Student: How does a binder grip an exposed strand edge, where backbone groups need hydrogen-bond partners and small hydrophobic patches lie among charged side chains? The target is an extradiol dioxygenase from Actinomycetes.

Target sequence: MTVQPIPDGYHTVTPWIISRDTAGLIDYLKEAFGAEEIARVVGEDGRIGHAEVRIGDSVVMPFDAPPDWPPTPAFLRLYVEDADAAHRRAVAAGGASVTEVTHLFFGDRIGRVRDPLGNLWWLQTRVEDVSPAEMERRLGDPKWTEAMAYVQGADFFPGAHG

Starting minibinder: SNYSDDELYTLMEALGARTFKKILDEFADEIGDDIPADEDGYFNSSDVDPDEFKDFLYNELPDDPNFSESDLEKAALIITKFPNAKFKIEIDR

Backbone model:
């Protein structure tokens, strides 16, 4: 008998996504991020109690929260081939832009979308390899420091204001 | 959910959705047909004949290196002990 401690097709980090509407979340992930649903199982109470969904090379495990659990939004970063296209698809699929895709001084483009279930997604692509000397030059130019301030100023918890 | 739904979810987690799907893919291939699903793509455990499924698991799969005996036992329990469970899985024959 040979047991593999990390089953084939899974990675060390395999996130839960606790949702009030896992079916709707899975539909969103397919449309927004090209996710592939592996399986979902629905119990007698009509809840999706276990599901596995592949986004790129990684598996996430969404399920319907029991009624007495508090809201627990997921915060996940996706390194993708094209952050601009991914952001547009994620918004078109029903998400709300939290951060418009912005070119940062270190050569990455980053945007953020909140999905209809309240989870927050970073969408990020490395588009250039920037030397330390060039980074220093960029940080002397307000164009780049203002871009970074914009990205850092995002409001992750809008309901917390009141 | 009640106690029995939690056992279903635990068995699915322990077996893994990928392994369960692979077993169902092999079953569909053996019977030469898809597992019948409703308009939304769901099938029930009860849509799978329990005697046929168990016969397949224990007579057609025992030497397959992709599945342990424990994997087959879990799949049998999921199908035979939870007749009201519903699944949405894309089966590839």
């Amino acid at each position: 008998m040979t047991v593999q401690p990390i089953p084939d097709g899974y990675h060390t980090v395999t996130p839960w996504i606790i949702s009030r509407d896992t079916a709707g979340l899975i539909d969103y992930l397919k449309e927004a991020f090209g996710a592939e649903e592996i399986a979902r199982v629905v119990g007698e109470d009509g809840r999706i109690g276990h599901a596995e969904v592949r986004i790129g090379d990684s598996v996430v495990m969404p399920f319907d929260a029991p009624p007495d659990w508090p809201p627990t939004p997921a915060f996940l970063r996706l390194y993708v081939e094209d952050a601009d296209a991914a952001h547009r698809r994620a918004v078109a699929a029903g998400g709300a832009s939290v951060t418009e895709v912005t070119h940062l001084f270190f050569g990455d483009r980053i945007g953020r979308v909140r999905d209809p279930l309240g989870n927050l997604w970073w969408l990020q692509t490395r588009v250039e390899d920037v030397s330390p000397a060039e980074m220093e030059r960029r940080l002397g130019d307000p164009k780049w420091t203002e871009a970074m301030a914009y990205v850092q100023g995002a409001d992750f918890f809008p309901g917390a204001h009141g | 959910s009640n106690y029995s739904d939690d056992e279903l979810y635990t068995l699915m987690e322990a077996l893994g959705a990928r392994t369960f799907k692979k077993i169902l893919d092999e079953f569909a291939d053996e019977i030469g047909d898809d597992i019948p699903a409703d308009e939304d793509g769901y099938f029930n455990s009860s849509d799978v004949d329990p005697d046929e499924f168990k016969d397949f698991l224990y007579n057609e799969l025992p030497d397959d290196p992709n599945f342990s005996e424990s994997d087959l036992e879990k799949a049998a329990l999921i199908i035979t002990k939870f007749p009201n469970a519903k699944f949405k899985i894309e089966i590839d024959r």

Tutor: All structures and outcomes here are predictions, with no measurement behind them. Binder Lys86 and Lys88 pair their backbones with target Val42 and Arg40. The binder's first helix lies across target Val41, Gly43 and His50, while its second reaches target Tyr10 and Glu52.

Student: What does E69K do? Binder Glu69, in the fourth helix, has no lasting contact with the target.

Tutor: Predicted affinity increases greatly, and this becomes the best design so far. Lys69 makes no lasting contact either, but binder Asp5 now meets target Asp45, and binder Tyr9 and Glu13 gain hydrogen bonds to the target's Arg47 backbone and Trp16, respectively. Reduced negative charge may suit this acidic site, though no direct contact explains the gain.

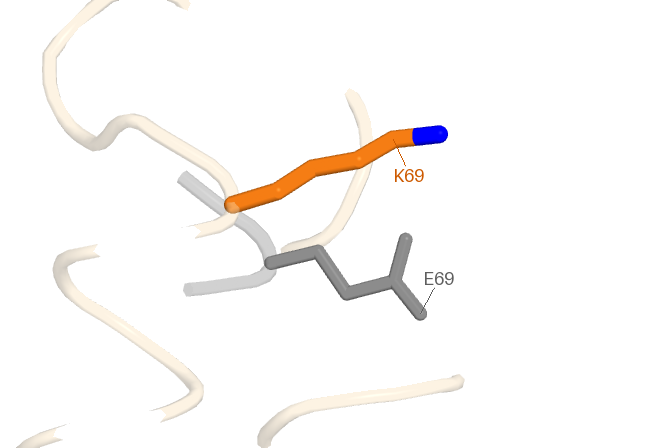
E69K, with the old side chain gray and the new orange; target residues, blue in close-ups, are too distant to appear. Here and below, any dashes link polar atoms that lie close in one sampled model; the text follows the consensus of the predictions, so the two can differ.

Student: Binder Tyr9, in the first helix, rests on target Gly43 and Gly49 and hydrogen-bonds to Asp45 and the backbones of Gly43 and Arg47. What about Y9H?

Tutor: It ranks lower than the best design so far. His9 touches target Val41 and Gly49 but makes none of those bonds, probably because it lacks the reach of tyrosine's hydroxyl.

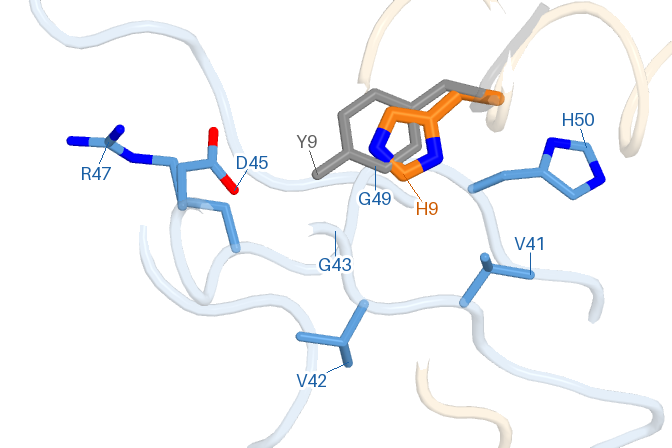
Y9H beside target Val41, Gly43, Asp45, Arg47 and Gly49.

Student: And R18I? Binder Arg18, in the second helix, contacts target Gly9, Tyr10 and Ile38, bonds to Asp8's backbone, and sits near the similarly charged Arg54.

Tutor: The ranking hardly moves, so Arg18 stays. Ile18 keeps the packing and a backbone bond to target Tyr10, while the bonds to target Asp8 and, from binder Glu13, Trp16 disappear. Relief of charge repulsion may offset those losses.

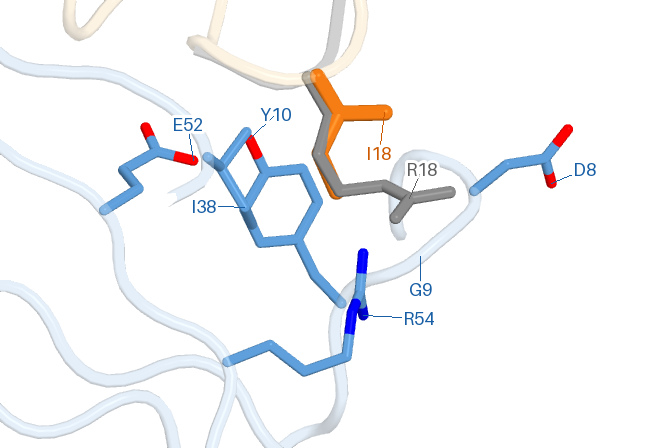
R18I among target Asp8, Gly9, Tyr10, Ile38 and Arg54.

Student: How does M12W+E13T fare? In the first helix, binder Met12 covers target Val41 and His50, while binder Glu13 touches His50 and bonds to Trp16.

Tutor: It is much less likely to bind, by the model. Trp12 retains both neighbors, but Thr13 only grazes His50 and loses the Trp16 bond. Binder Tyr9 also loses its bonds to target Asp45 and Arg47. Tryptophan's bulk or threonine's short reach could be responsible.

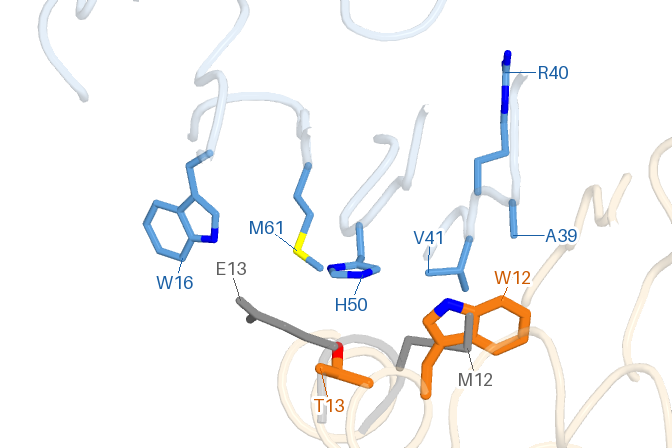
M12W+E13T facing target Trp16, Val41 and His50.

Student: What if Y9I puts isoleucine in place of the tyrosine that bonds to target Gly43, Asp45 and Arg47?

Tutor: Predicted affinity decreases sharply. Ile9 sits against target Gly49 and His50 without those bonds, and binder Met12 and Glu13 lose contact with target His50 and Trp16, respectively. This glycine-rich surface seems to prefer a flat ring with a polar tip.

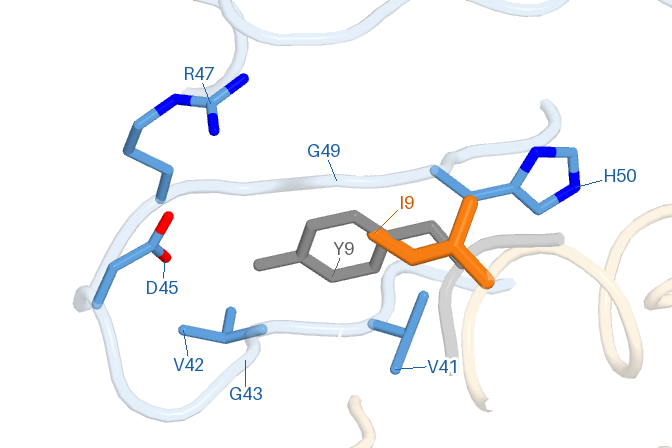
Y9I near target Gly43, Asp45, Arg47, Gly49 and His50.

Student: Binder Lys22, in the second helix, just brushes target Asp8. Does K22N matter?

Tutor: It scores about level and is not kept. Asn22 has no persistent partner, suggesting that the lysine's glancing contact contributes little.

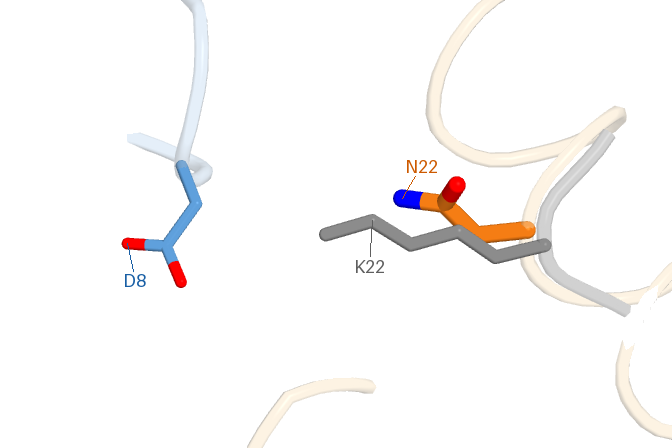
K22N with target Asp8.

Student: What about Y9R+R18Y? Binder Tyr9 bonds around target Gly43, and binder Arg18 lies against target Tyr10 and Ile38.

Tutor: The pair is expected to hurt. Arg9 keeps only the contact with target Gly49. Tyr18 lies against target Asp8, Gly9, Tyr10 and Ile38, with backbone bonds to Tyr10 and Glu52. Losing Tyr9's bonds is the likelier cause, given its other replacements, but this variant cannot separate the substitutions.

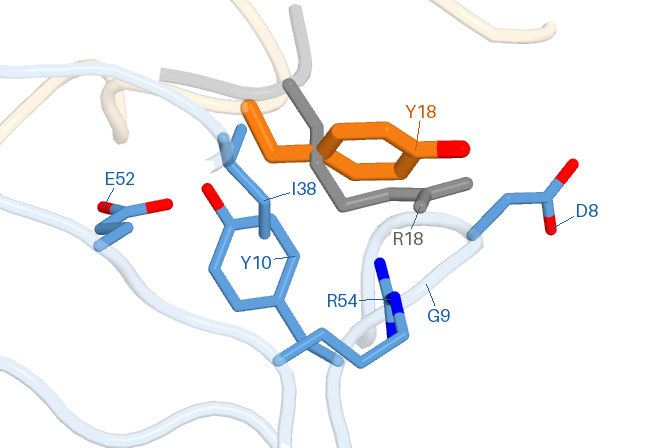
R18Y beside target Asp8, Gly9, Tyr10, Ile38 and Glu52.

Student: And L8Y+K86I? Binder Leu8, in the first helix, touches target Val41, and binder Lys86, in the strand, pairs with target Val42.

Tutor: This variant ranks far lower, and the model cannot place it reliably on the target. Tyrosine might crowd Val41, or isoleucine might disturb the pairing, but there are no dependable contacts to decide between them.

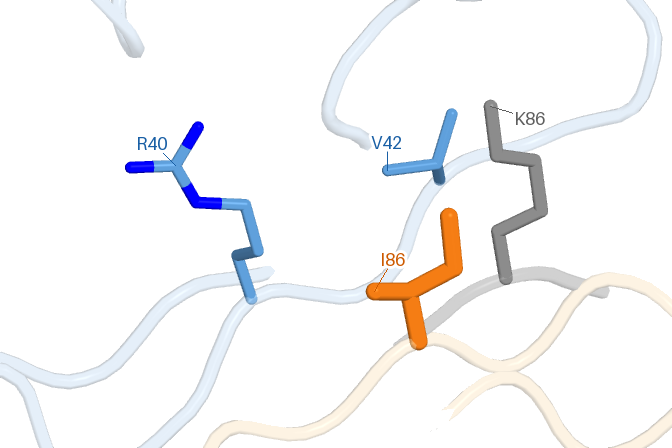
K86I with target Arg40 and Val42.

Student: How about R18V+K88M? Binder Arg18 occupies the patch around target Tyr10. Binder Lys88 pairs with and leans on target Arg40, close to its positive charge and that of target Lys30.

Tutor: Predicted affinity is essentially unchanged, and neither substitution is carried forward. Val18 still touches target Tyr10 and Ile38, and Met88 preserves both pairing and packing with Arg40. Removing these positive charges together apparently brings no net benefit.

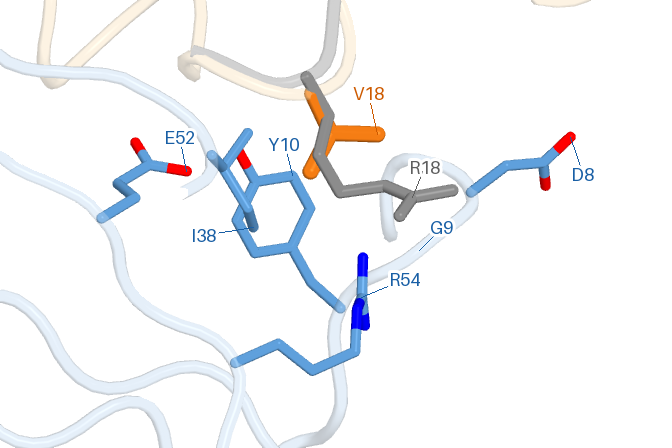
R18V near target Tyr10, Ile38 and Arg54.

Student: Binder Phe87, in the strand, rests against target Val41. What happens with F87D?

Tutor: Binding becomes far less likely, by the model, and no trustworthy arrangement emerges. Aspartate favors strands poorly and is costly to bury, so it may disrupt the interface or the binder's own fold.

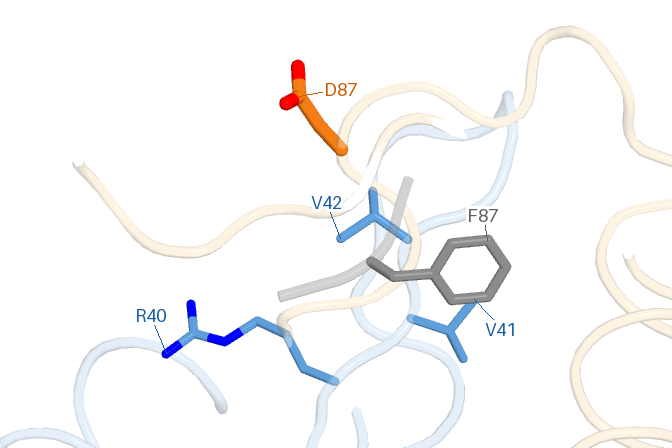
F87D laid onto the earlier design's pose, beside target Arg40, Val41 and Val42.

Student: What does K88I do, where the binder's lysine runs alongside target Arg40?

Tutor: It scores far below the best design so far. Ile88 keeps the pairing and packing, although binder Tyr9 loses its bond to target Arg47. The local contacts do not explain so large a drop. Since methionine is tolerated alongside R18V, a long, unbranched chain may matter more than charge.

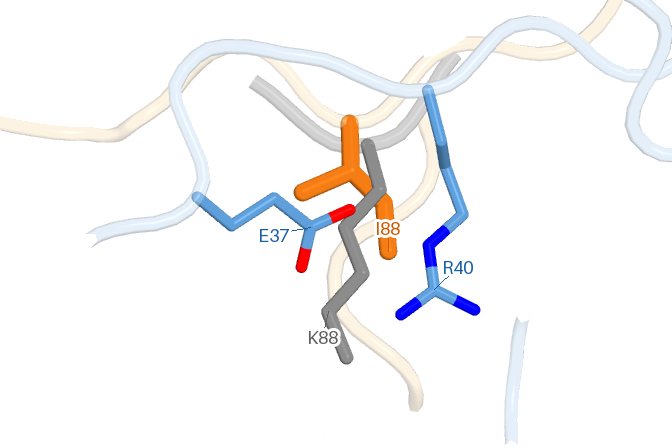
K88I with target Glu37 and Arg40.

Student: And R18I+F87I? That replaces the binder's arginine on target Gly9, Tyr10 and Ile38, and its phenylalanine on target Val41.

Tutor: It ranks higher and becomes the best design so far, retaining E69K. Ile18 holds the same patch without a charge near target Arg54, while Ile87 only skims target Arg40. Because R18I alone is neutral, the gain seems to need F87I, by itself or in combination. Isoleucine may stabilize the strand, but the contacts offer no clear explanation.

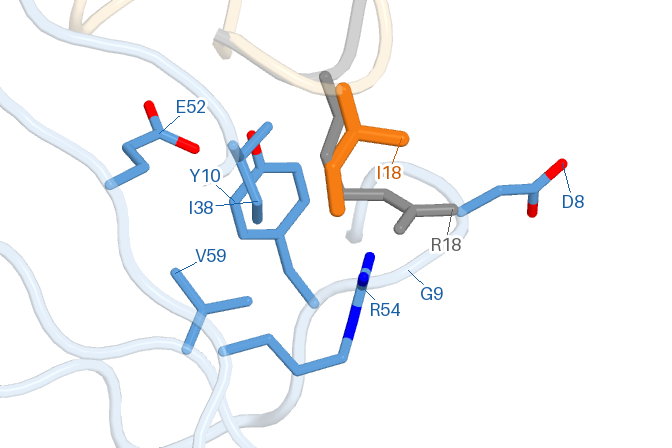
R18I against target Gly9, Tyr10, Ile38 and Arg54.

Student: Binder Ile91, in a loop past the strand, has no regular target partner. What about I91L?

Tutor: The variant ranks about the same, so Ile91 stays. Leu91 also makes no sustained contact, which probably explains why this conservative exchange matters little.

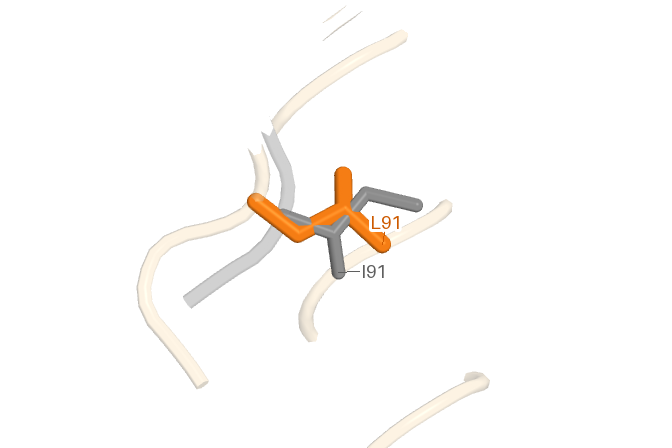
I91L, with no target residue near enough to show.

Student: What of S4T+L72I? Neither binder Ser4, in a loop, nor Leu72, in the fourth helix, consistently touches the target.

Tutor: Predicted affinity holds steady, and the pair is set aside. Thr4 and Ile72 remain off the interface, where such similar side chains appear to be tolerated.

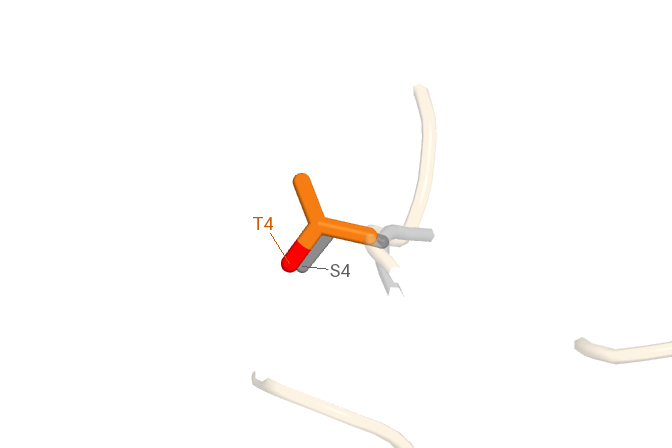
S4T, with no target residue within drawing distance.

Student: And K86V, where the binder's lysine pairs its backbone with target Val42?

Tutor: It is expected to hurt considerably. Val86 keeps the pairing and adds packing against Val42, and binder Lys88 gains a salt bridge to target Glu37. However, binder Asp5 and Tyr9 lose hydrogen bonds to target Asp45, and binder Glu13 loses its bond to target Trp16. Branching near the backbone may shift the binder at the first helix's expense.

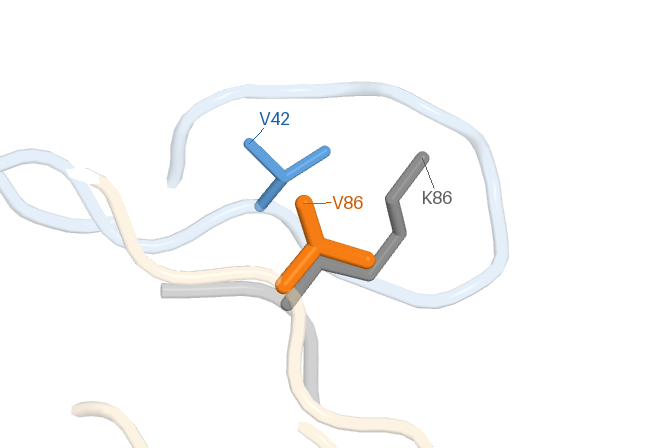
K86V beside target Val42.

Student: Which design comes out best overall?

Tutor: The one carrying R18I+E69K+F87I, which ranks far above the start and has a confidently predicted interface.

Final sequence: SNYSDDELYTLMEALGAITFKKILDEFADEIGDDIPADEDGYFNSSDVDPDEFKDFLYNELPDDPNFSKSDLEKAALIITKFPNAKIKIEIDR

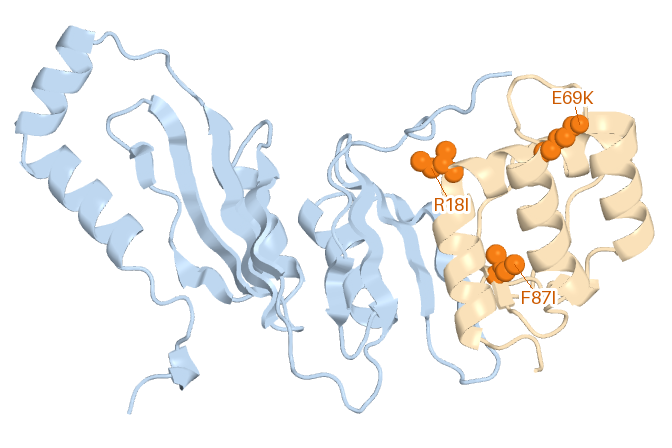
The final complex, with the target pale blue, the binder pale orange, and the side chains changed by R18I+E69K+F87I as orange spheres.

Student: What does this target want from a binder?

Tutor: The predictions favor a strand paired with target Arg40 and Val42, together with a helix anchored by hydrogen bonds. In that helix, binder Tyr9 outranks every replacement tried, probably because it offers both a ring and a hydroxyl. Binder Leu8 and Met12 cover target Val41, and binder Glu13 reaches target Trp16, though these positions are only changed in pairs.

Elsewhere on the binder, the predictions favor lysine over glutamate at 69, a hydrophobic residue at 87, and long, unbranched side chains at 86 and 88. Position 18 accepts arginine or isoleucine against target Tyr10 and Ile38. The model argues against aspartate at 87, valine at 86 and isoleucine at 88, and against trading the first helix's hydrogen bonds for extra packing.